# Side-chain requirements of a minibinder against TsaE

The target was TsaE, a tRNA threonylcarbamoyladenosine biosynthesis protein from the bacterial candidate phyla. Its site comprised a helix bearing both hydrophobic and acidic side chains, together with neighbouring strands and loops.

Target sequence: MIIEVNNILEMNAFGKRLAKLLHGGEVIELVGDVGSGKTTLTKAIALELGAQEEVQSPSFTISRIYPVRDGLRLVHYDFYRLHDAGIMKQELDEVFRDQTTITVVEWGDIVSDVLPPDRLTLTIVPPSEVTRRIIVEASGPKSRKIEKAL

Starting minibinder, 91 residues: MEKAYKLLQRLLLLRFRGITEENKEEIKEIILELFDIALKELREGRAEDPMVQDMVYVLESISEEDAKQVIDEEEFKKYMEEVEEEIKKQQ

Co-folded model of the target and the binder:
Amino acid sequence: MIIEVNNILEMNAFGKRLAKLLHGGEVIELVGDVGSGKTTLTKAIALELGAQEEVQSPSFTISRIYPVRDGLRLVHYDFYRLHDAGIMKQELDEVFRDQTTITVVEWGDIVSDVLPPDRLTLTIVPPSEVTRRIIVEASGPKSRKIEKAL
Amino acid sequence: MEKAYKLLQRLLLLRFRGITEENKEEIKEIILELFDIALKELREGRAEDPMVQDMVYVLESISEEDAKQVIDEEEFKKYMEEVEEEIKKQQ
Repeated sequence: MIIEVNNILEMNAFGKRLAKLLHGGEVIELVGDVGSGKTTLTKAIALELGAQEEVQSPSFTISRIYPVRDGLRLVHYDFYRLHDAGIMKQELDEVFRDQTTITVVEWGDIVSDVLPPDRLTLTIVPPSEVTRRIIVEASGPKSRKIEKAL
Repeated sequence: MEKAYKLLQRLLLLRFRGITEENKEEIKEIILELFDIALKELREGRAEDPMVQDMVYVLESISEEDAKQVIDEEEFKKYMEEVEEEIKKQQ
């Protein structure tokens, strides 16, 4: 499925709509270049989930954990600086099994072998300077349910 | 460096689980041992080694709020300053 957003307000609206479909255990992979809007989208998701602090890119911290609504937590990963994905394997195995965790992954190529087969992949493509195209790809039952409800 | 790899895996897992009264001592010991390993490797001129870079990155990733729960804040800052100084010597 393809969604076109023309400004930051539409990106925020998409993030809010996606967040309302998240109930714990979901894995969302964000794909796109620097400045594509990955962190902007994550901020919108986190705000709708009820995060108490503003989401910041975890490029310097690998990950950040945000308590959110309903006893859930949002875990936001950025693997841009990481050289060996194997150090993350034990954590990621546990994170992806945890039904109280919603996971957002930026720069996930290095951990692609560890990412769960059932995930929602959002590819943000800038076909123009002012427009973004979000390519939504569901790879399993849980992610397909989300895609159908968007 | 296999020891460092296993310590990094364990530290990241415990950080995800959250700091507790039961794991504070283990987290502190891992952090201190990772600093010792990282400083040794840096002093031997291996700042460009990918595992050394990942060790430094993971240690840098520990927030001040998390660090002070398991280790004295000034001690942690001192170790981080030593690491940064050793990296500068190789640039």

The binder met this site through its first and third helices. All structures and binding outcomes described here were predicted, not measured. Each mutant was made from, and compared with, the best design so far, termed the parent.

## 1. L13F

Leu13, in the binder's first helix, rested against target Glu94. For L13F, the predicted outcome was a loss of affinity. Phe13 lay against target Gln90 instead, and binder Arg15 lost its hydrogen bond to target Ser63. The bulkier ring may have unsettled its neighbours along the helix.

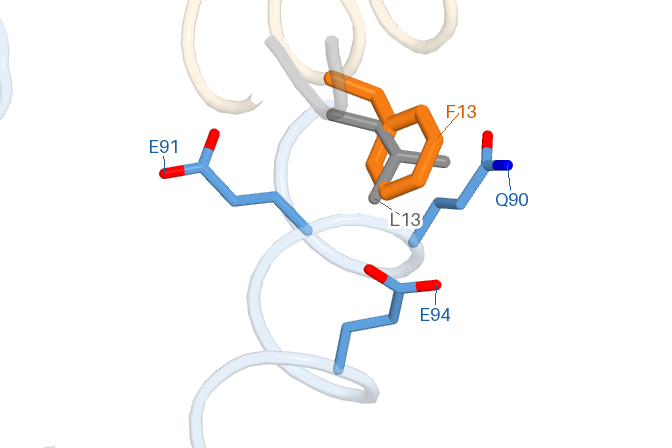
L13F near target Gln90, Glu91 and Glu94, with the old side chain gray, the new one orange and target residues blue. Throughout, dashed lines are the polar contacts of just the one model drawn; the text goes by what most predictions agree on, which may be fewer bonds.

## 2. R17Y

Binder Arg17 lay against target Glu94 and formed a salt bridge with it. As far as predicted binding went, R17Y was strongly detrimental. Tyr17 still touched the glutamate and made a hydrogen bond to it, which suggested that a neutral hydroxyl was a poor substitute for a complementary charge.

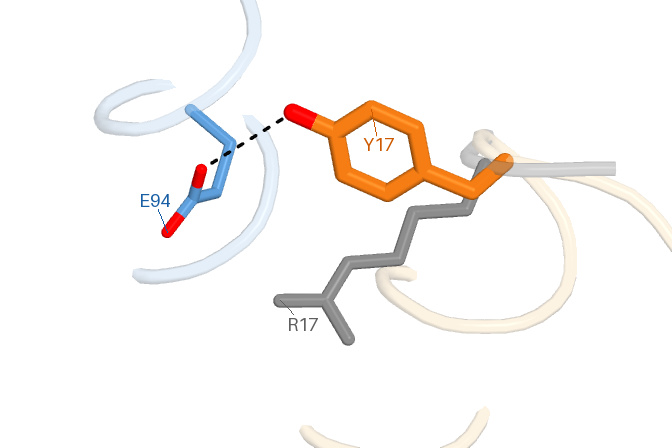
R17Y beside target Glu94.

## 3. L13H

Histidine replaced binder Leu13, the neighbour of target Glu94. Carrying L13H, the binder was predicted to bind far worse than the parent. It could not be placed reliably on the target, so no contacts were available to explain the loss.

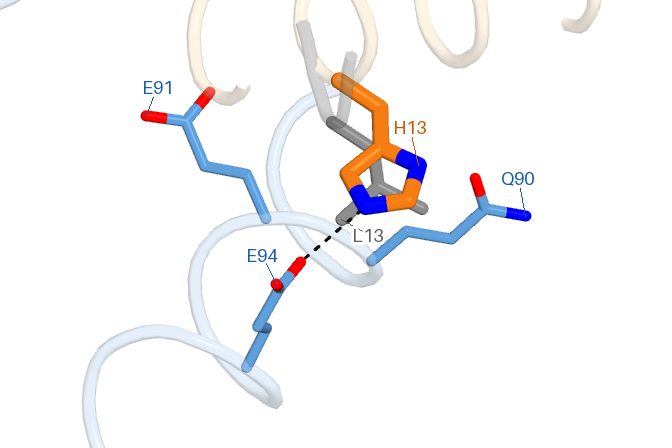
L13H with target Gln90, Glu91 and Glu94.

## 4. L13M

The same binder leucine, packed against target Glu94, was exchanged for flexible methionine. The computed result of L13M was a loss of affinity. Met13 reached target Gln90 and Glu91 as well as Glu94, so wider contact did not ensure improvement. Leucine's compact, branched shape may have fitted better than either a ring or a longer chain.

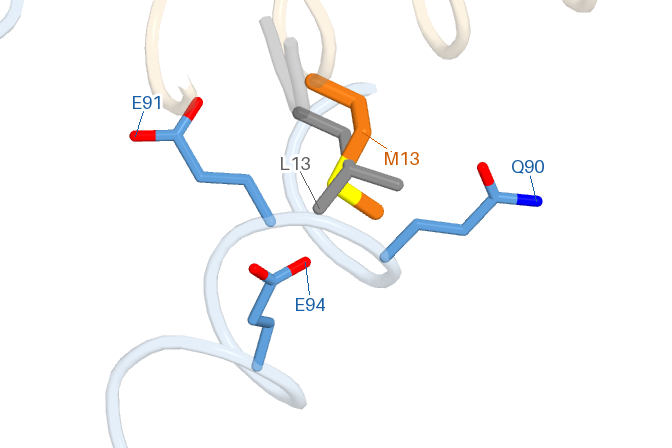
L13M with target Gln90, Glu91 and Glu94.

## 5. Y5K

Tyr5, early in the binder's first helix, covered target Gly86 and Ile87 and hydrogen-bonded to the glycine backbone. For modelled binding, Y5K was detrimental. Lys5 still touched the glycine and gained a salt bridge to target Asp84, but lost the other interactions. The new ion pair may not have repaid the cost of confining a long, charged side chain.

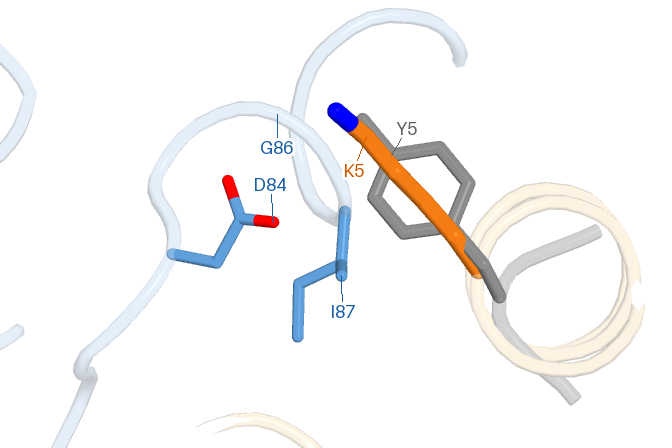
Y5K with target Asp84, Gly86 and Ile87.

## 6. L12F

Binder Leu12 made hydrophobic contact with Ile87 and Met88 in the target helix. With L12F, the binder was expected to bind much more weakly than the parent. No dependable arrangement of the complex emerged, possibly because the ring was too large for the leucine's space.

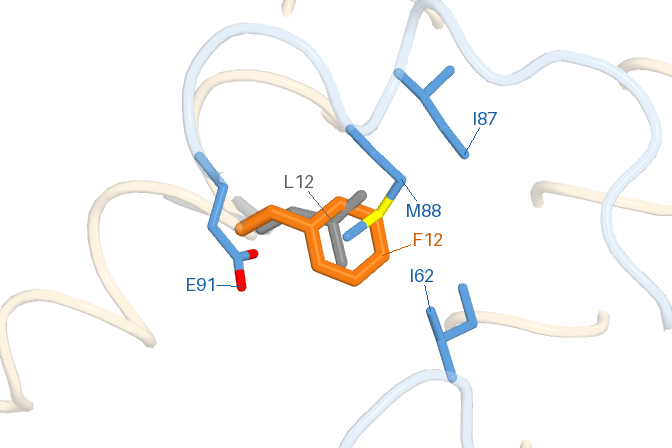
L12F among target Ile62, Ile87, Met88 and Glu91.

## 7. P50L

Pro50, in the binder's third helix, sat against His83 in a target loop. The prediction for P50L was a loss of affinity. Leu50 touched the same histidine, and the contacts left the decline unexplained.

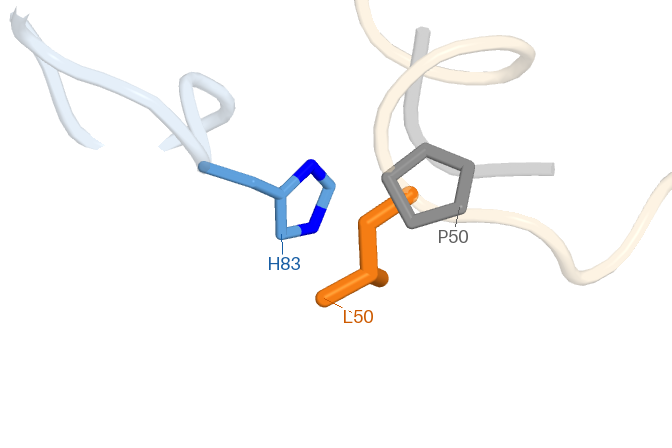
P50L beside target His83.

## 8. E60Q

Glu60, further along the binder's third helix, formed a salt bridge with target Arg81. In terms of predicted binding, E60Q was severely detrimental. The binder's position became uncertain. Because glutamine has nearly the shape of glutamate, the missing negative charge was the likely cause.

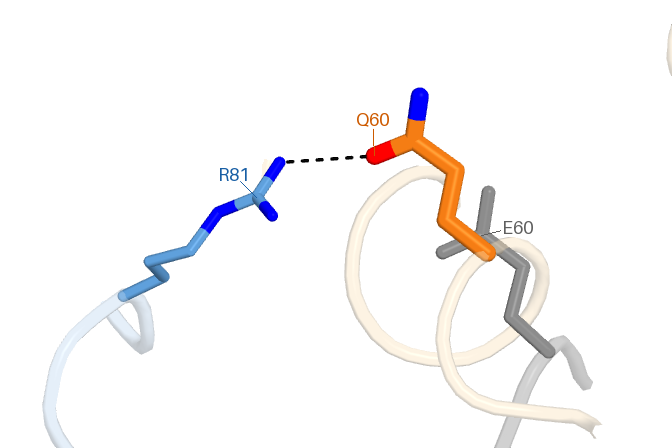
E60Q beside target Arg81.

## 9. Q53F

Binder Gln53 both touched target His83 and hydrogen-bonded to it. Carrying Q53F, the binder was computed to bind worse than the parent. Phe53 preserved the packing but could not supply the hydrogen bond, suggesting that the histidine favored a polar partner here.

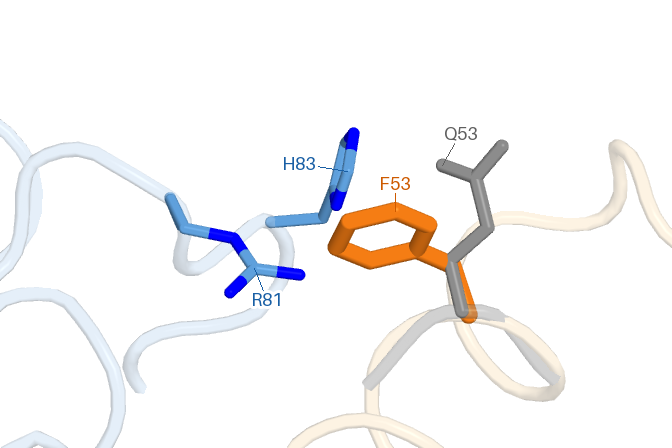
Q53F with target Arg81 and His83.

## 10. Q9N/L12F/E60H/S61N

This mutant altered both contacting helices. Binder Gln9 had bonded to the backbone of target Gly86 and touched Ile87 and Gln90, while binder Leu12 met target Ile87 and Met88. Binder Glu60 had paired with target Arg81, and binder Ser61 lay against target Thr61 and Ile62.

The predicted outcome was a large loss of affinity. No trustworthy complex was obtained. L12F and removal of the charge at position 60 had each been damaging alone, but individual contributions could not be separated here.

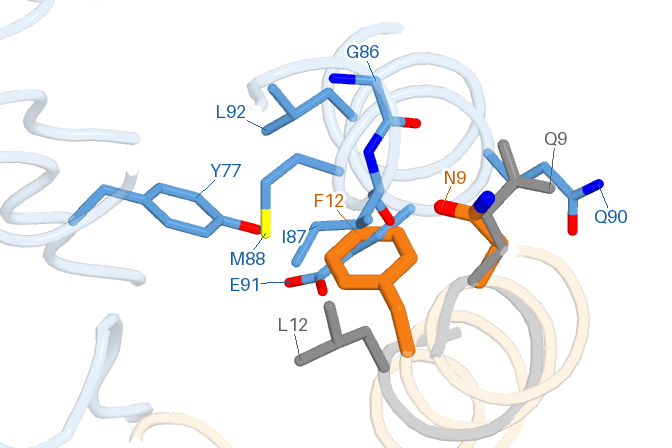
L12F and Q9N, laid onto the parent's pose, with target Tyr77, Gly86, Ile87, Met88 and Gln90.

## 11. Y57E

Tyr57, in the binder's third helix, contacted target Phe60, Ile62, Arg81 and Leu82, and hydrogen-bonded to the target backbone at Ser59 and Ile62. As far as modelled binding went, Y57E was highly detrimental. The mutant had no well-defined placement, perhaps because a carboxylate was costly to bury among largely hydrophobic neighbours.

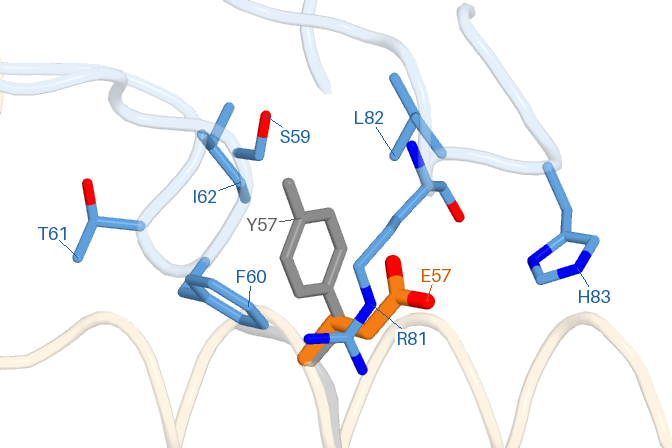
Y57E, laid onto the parent's pose, with target Ser59 to Ile62 and Arg81 to His83.

## 12. Y57I

Isoleucine replaced the same binder tyrosine, removing the ring that lay between the target loops and the hydroxyl able to bond to their backbone. With Y57I, the binder was predicted to bind better than the parent, and this mutant became the new parent.

Ile57 retained target Ile62, Arg81 and Leu82 as neighbours without any hydrogen bond, while binder Phe16 traded contact with target Glu94 for Ile65. Taken with Y57E, this suggested that position 57 depended on hydrophobic fit more than on polar bonding.

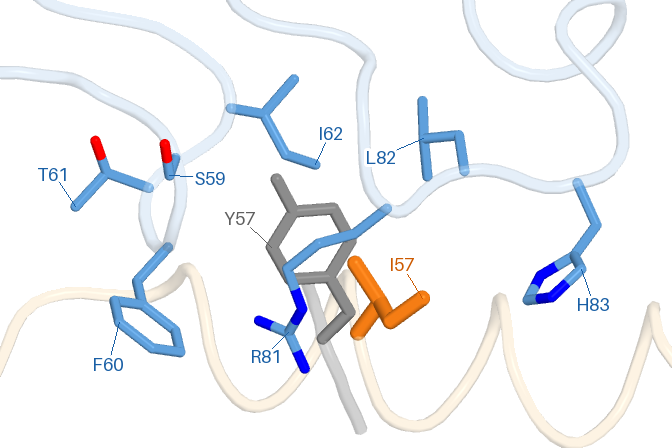
Y57I with target Ser59 to Ile62 and Arg81 to His83.

## 13. F16H/P50K/Q53E/K68P

In the parent, Phe16 lay among target Ile65, Arg73, Glu91 and Val95. Binder Pro50 and Gln53 engaged target His83, whereas Lys68, in a binder loop, had no lasting partner on the target. The computed outcome of F16H/P50K/Q53E/K68P was a gain of affinity, and all four mutations were carried forward.

His16 hydrogen-bonded to target Arg73 and Glu91 while remaining against Val95. Binder Lys50 and Glu53 preserved their predecessors' interactions, and Pro68 likewise made no persistent contact. A polar ring plausibly suited the charged surroundings of position 16, but no mutant isolated its effect.

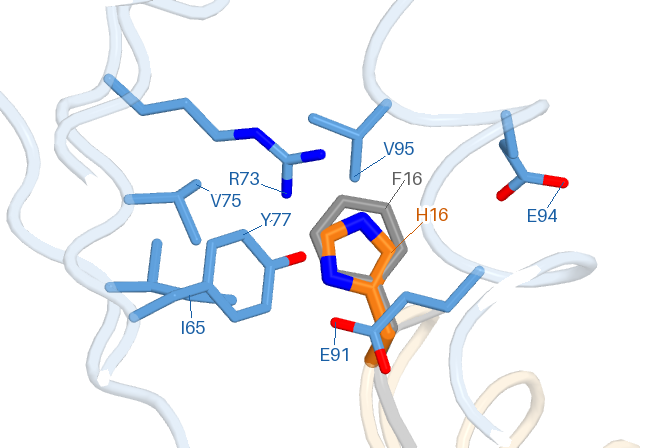
F16H among target Ile65, Arg73, Glu91, Glu94 and Val95.

## 14. Y5T

Binder Tyr5, still bonded to the backbone of target Gly86 and resting on that residue and Ile87, was shortened to threonine. For predicted binding, Y5T was beneficial, and it joined the parent.

Thr5 only grazed target Asp84, but binder Gln9 gained a hydrogen bond to target Gln90, and binder Ile57 settled against target Leu82. A small, neutral residue may have let the helices seat better than either tyrosine or lysine allowed, although lysine had been tried in an earlier parent.

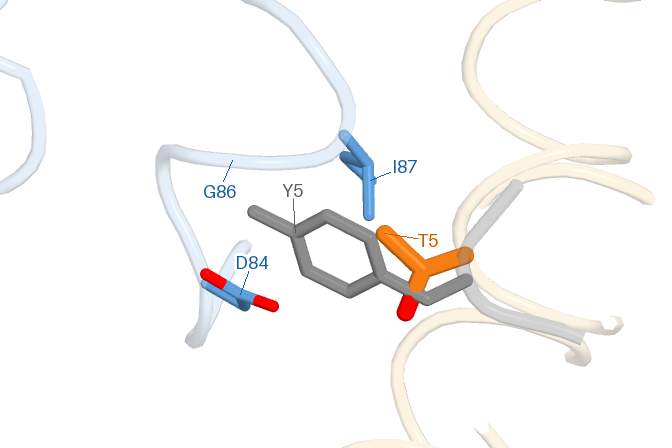
Y5T with target Asp84, Gly86 and Ile87.

## 15. L13G/E53D/D54Q/E65D

Binder Leu13 now touched target Gln90 and Glu94. Binder Glu53 hydrogen-bonded to target His83, binder Asp54 to the target backbone at His83 and Asp84, and Glu65, in a binder loop, formed a salt bridge with target Arg64. Carrying L13G/E53D/D54Q/E65D, the binder was expected to bind far worse than the parent.

The complex could not be modelled with confidence. Glycine may have weakened the helix, and altered side-chain lengths may have misaligned the polar contacts, but no single mutation could be blamed.

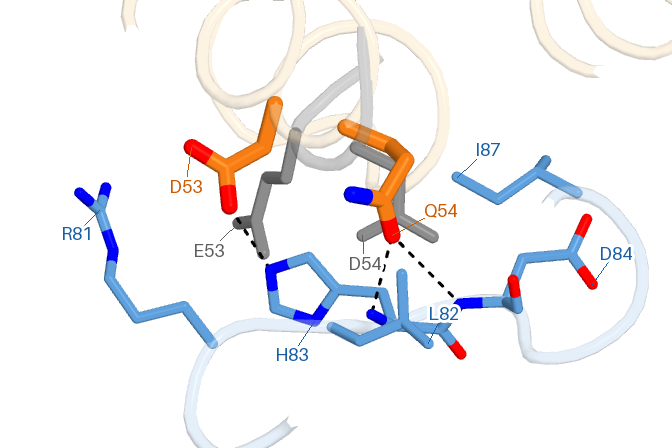
D54Q and E53D with target Arg81 to Asp84 and Ile87.

## 16. L12F/L13I/R17A/K50N

In the parent, Leu12 touched target Ile87, Leu13 met target Gln90 and Glu94, Arg17 paired with that glutamate, and Lys50 rested on target His83. For L12F/L13I/R17A/K50N, the predicted outcome was a large loss of affinity.

The binder shifted, bringing Phe12 against target Ile65, Glu91, Glu94 and Val95. Binder Ile13 still touched target Glu94 and binder Asn50 hydrogen-bonded to target His83, but Ala17 merely brushed target Arg73, and binder Gln9 lost its hydrogen bonds. The displacement and the missing salt bridge probably both mattered, though the mutations' effects were entangled.

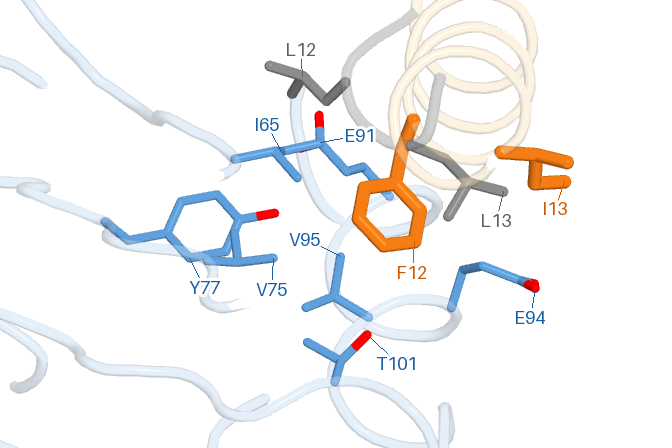
L12F and L13I, with the parent laid onto the new pose, near target Ile65, Glu91, Glu94 and Val95.

## The resulting design and the preferences of the site

The best design was mutant 14, which carried Y5T/F16H/P50K/Q53E/Y57I/K68P. It was predicted to bind far better than the starting binder, and its interface was modelled with confidence.

Final sequence: MEKATKLLQRLLLLRHRGITEENKEEIKEIILELFDIALKELREGRAEDKMVEDMVIVLESISEEDAPQVIDEEEFKKYMEEVEEEIKKQQ

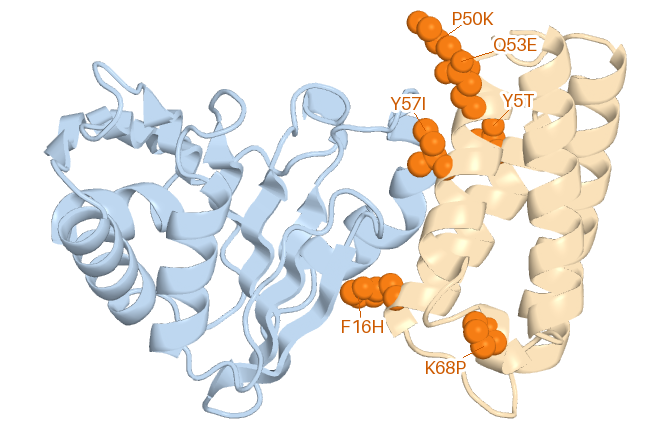
The final complex, with the target pale blue, the binder pale orange and side chains differing from the start as orange spheres.

Along the binder's first helix, the predictions favored keeping leucines at 8 and 12 against target Ile87, leucine at 13, glutamine at 9 for hydrogen bonds to the target helix, and a positive charge at 17 opposite target Glu94. Small, neutral threonine was preferred at 5. Binder Arg15 bonded to target Thr61 and Ser63 but, like Leu8, was never varied, and histidine at 16 was supported only as part of a group.

Along the third helix, they favored hydrogen-bonding side chains at 53 and 54 around target His83, a compact hydrophobic residue at 57 beside target Leu82, and a negative charge at 60 opposite target Arg81. They argued against rings at 12 and 13, methionine at 13, lysine at 5, leucine at 50, phenylalanine at 53, glutamate at 57, and removal of the charge at 17 or 60.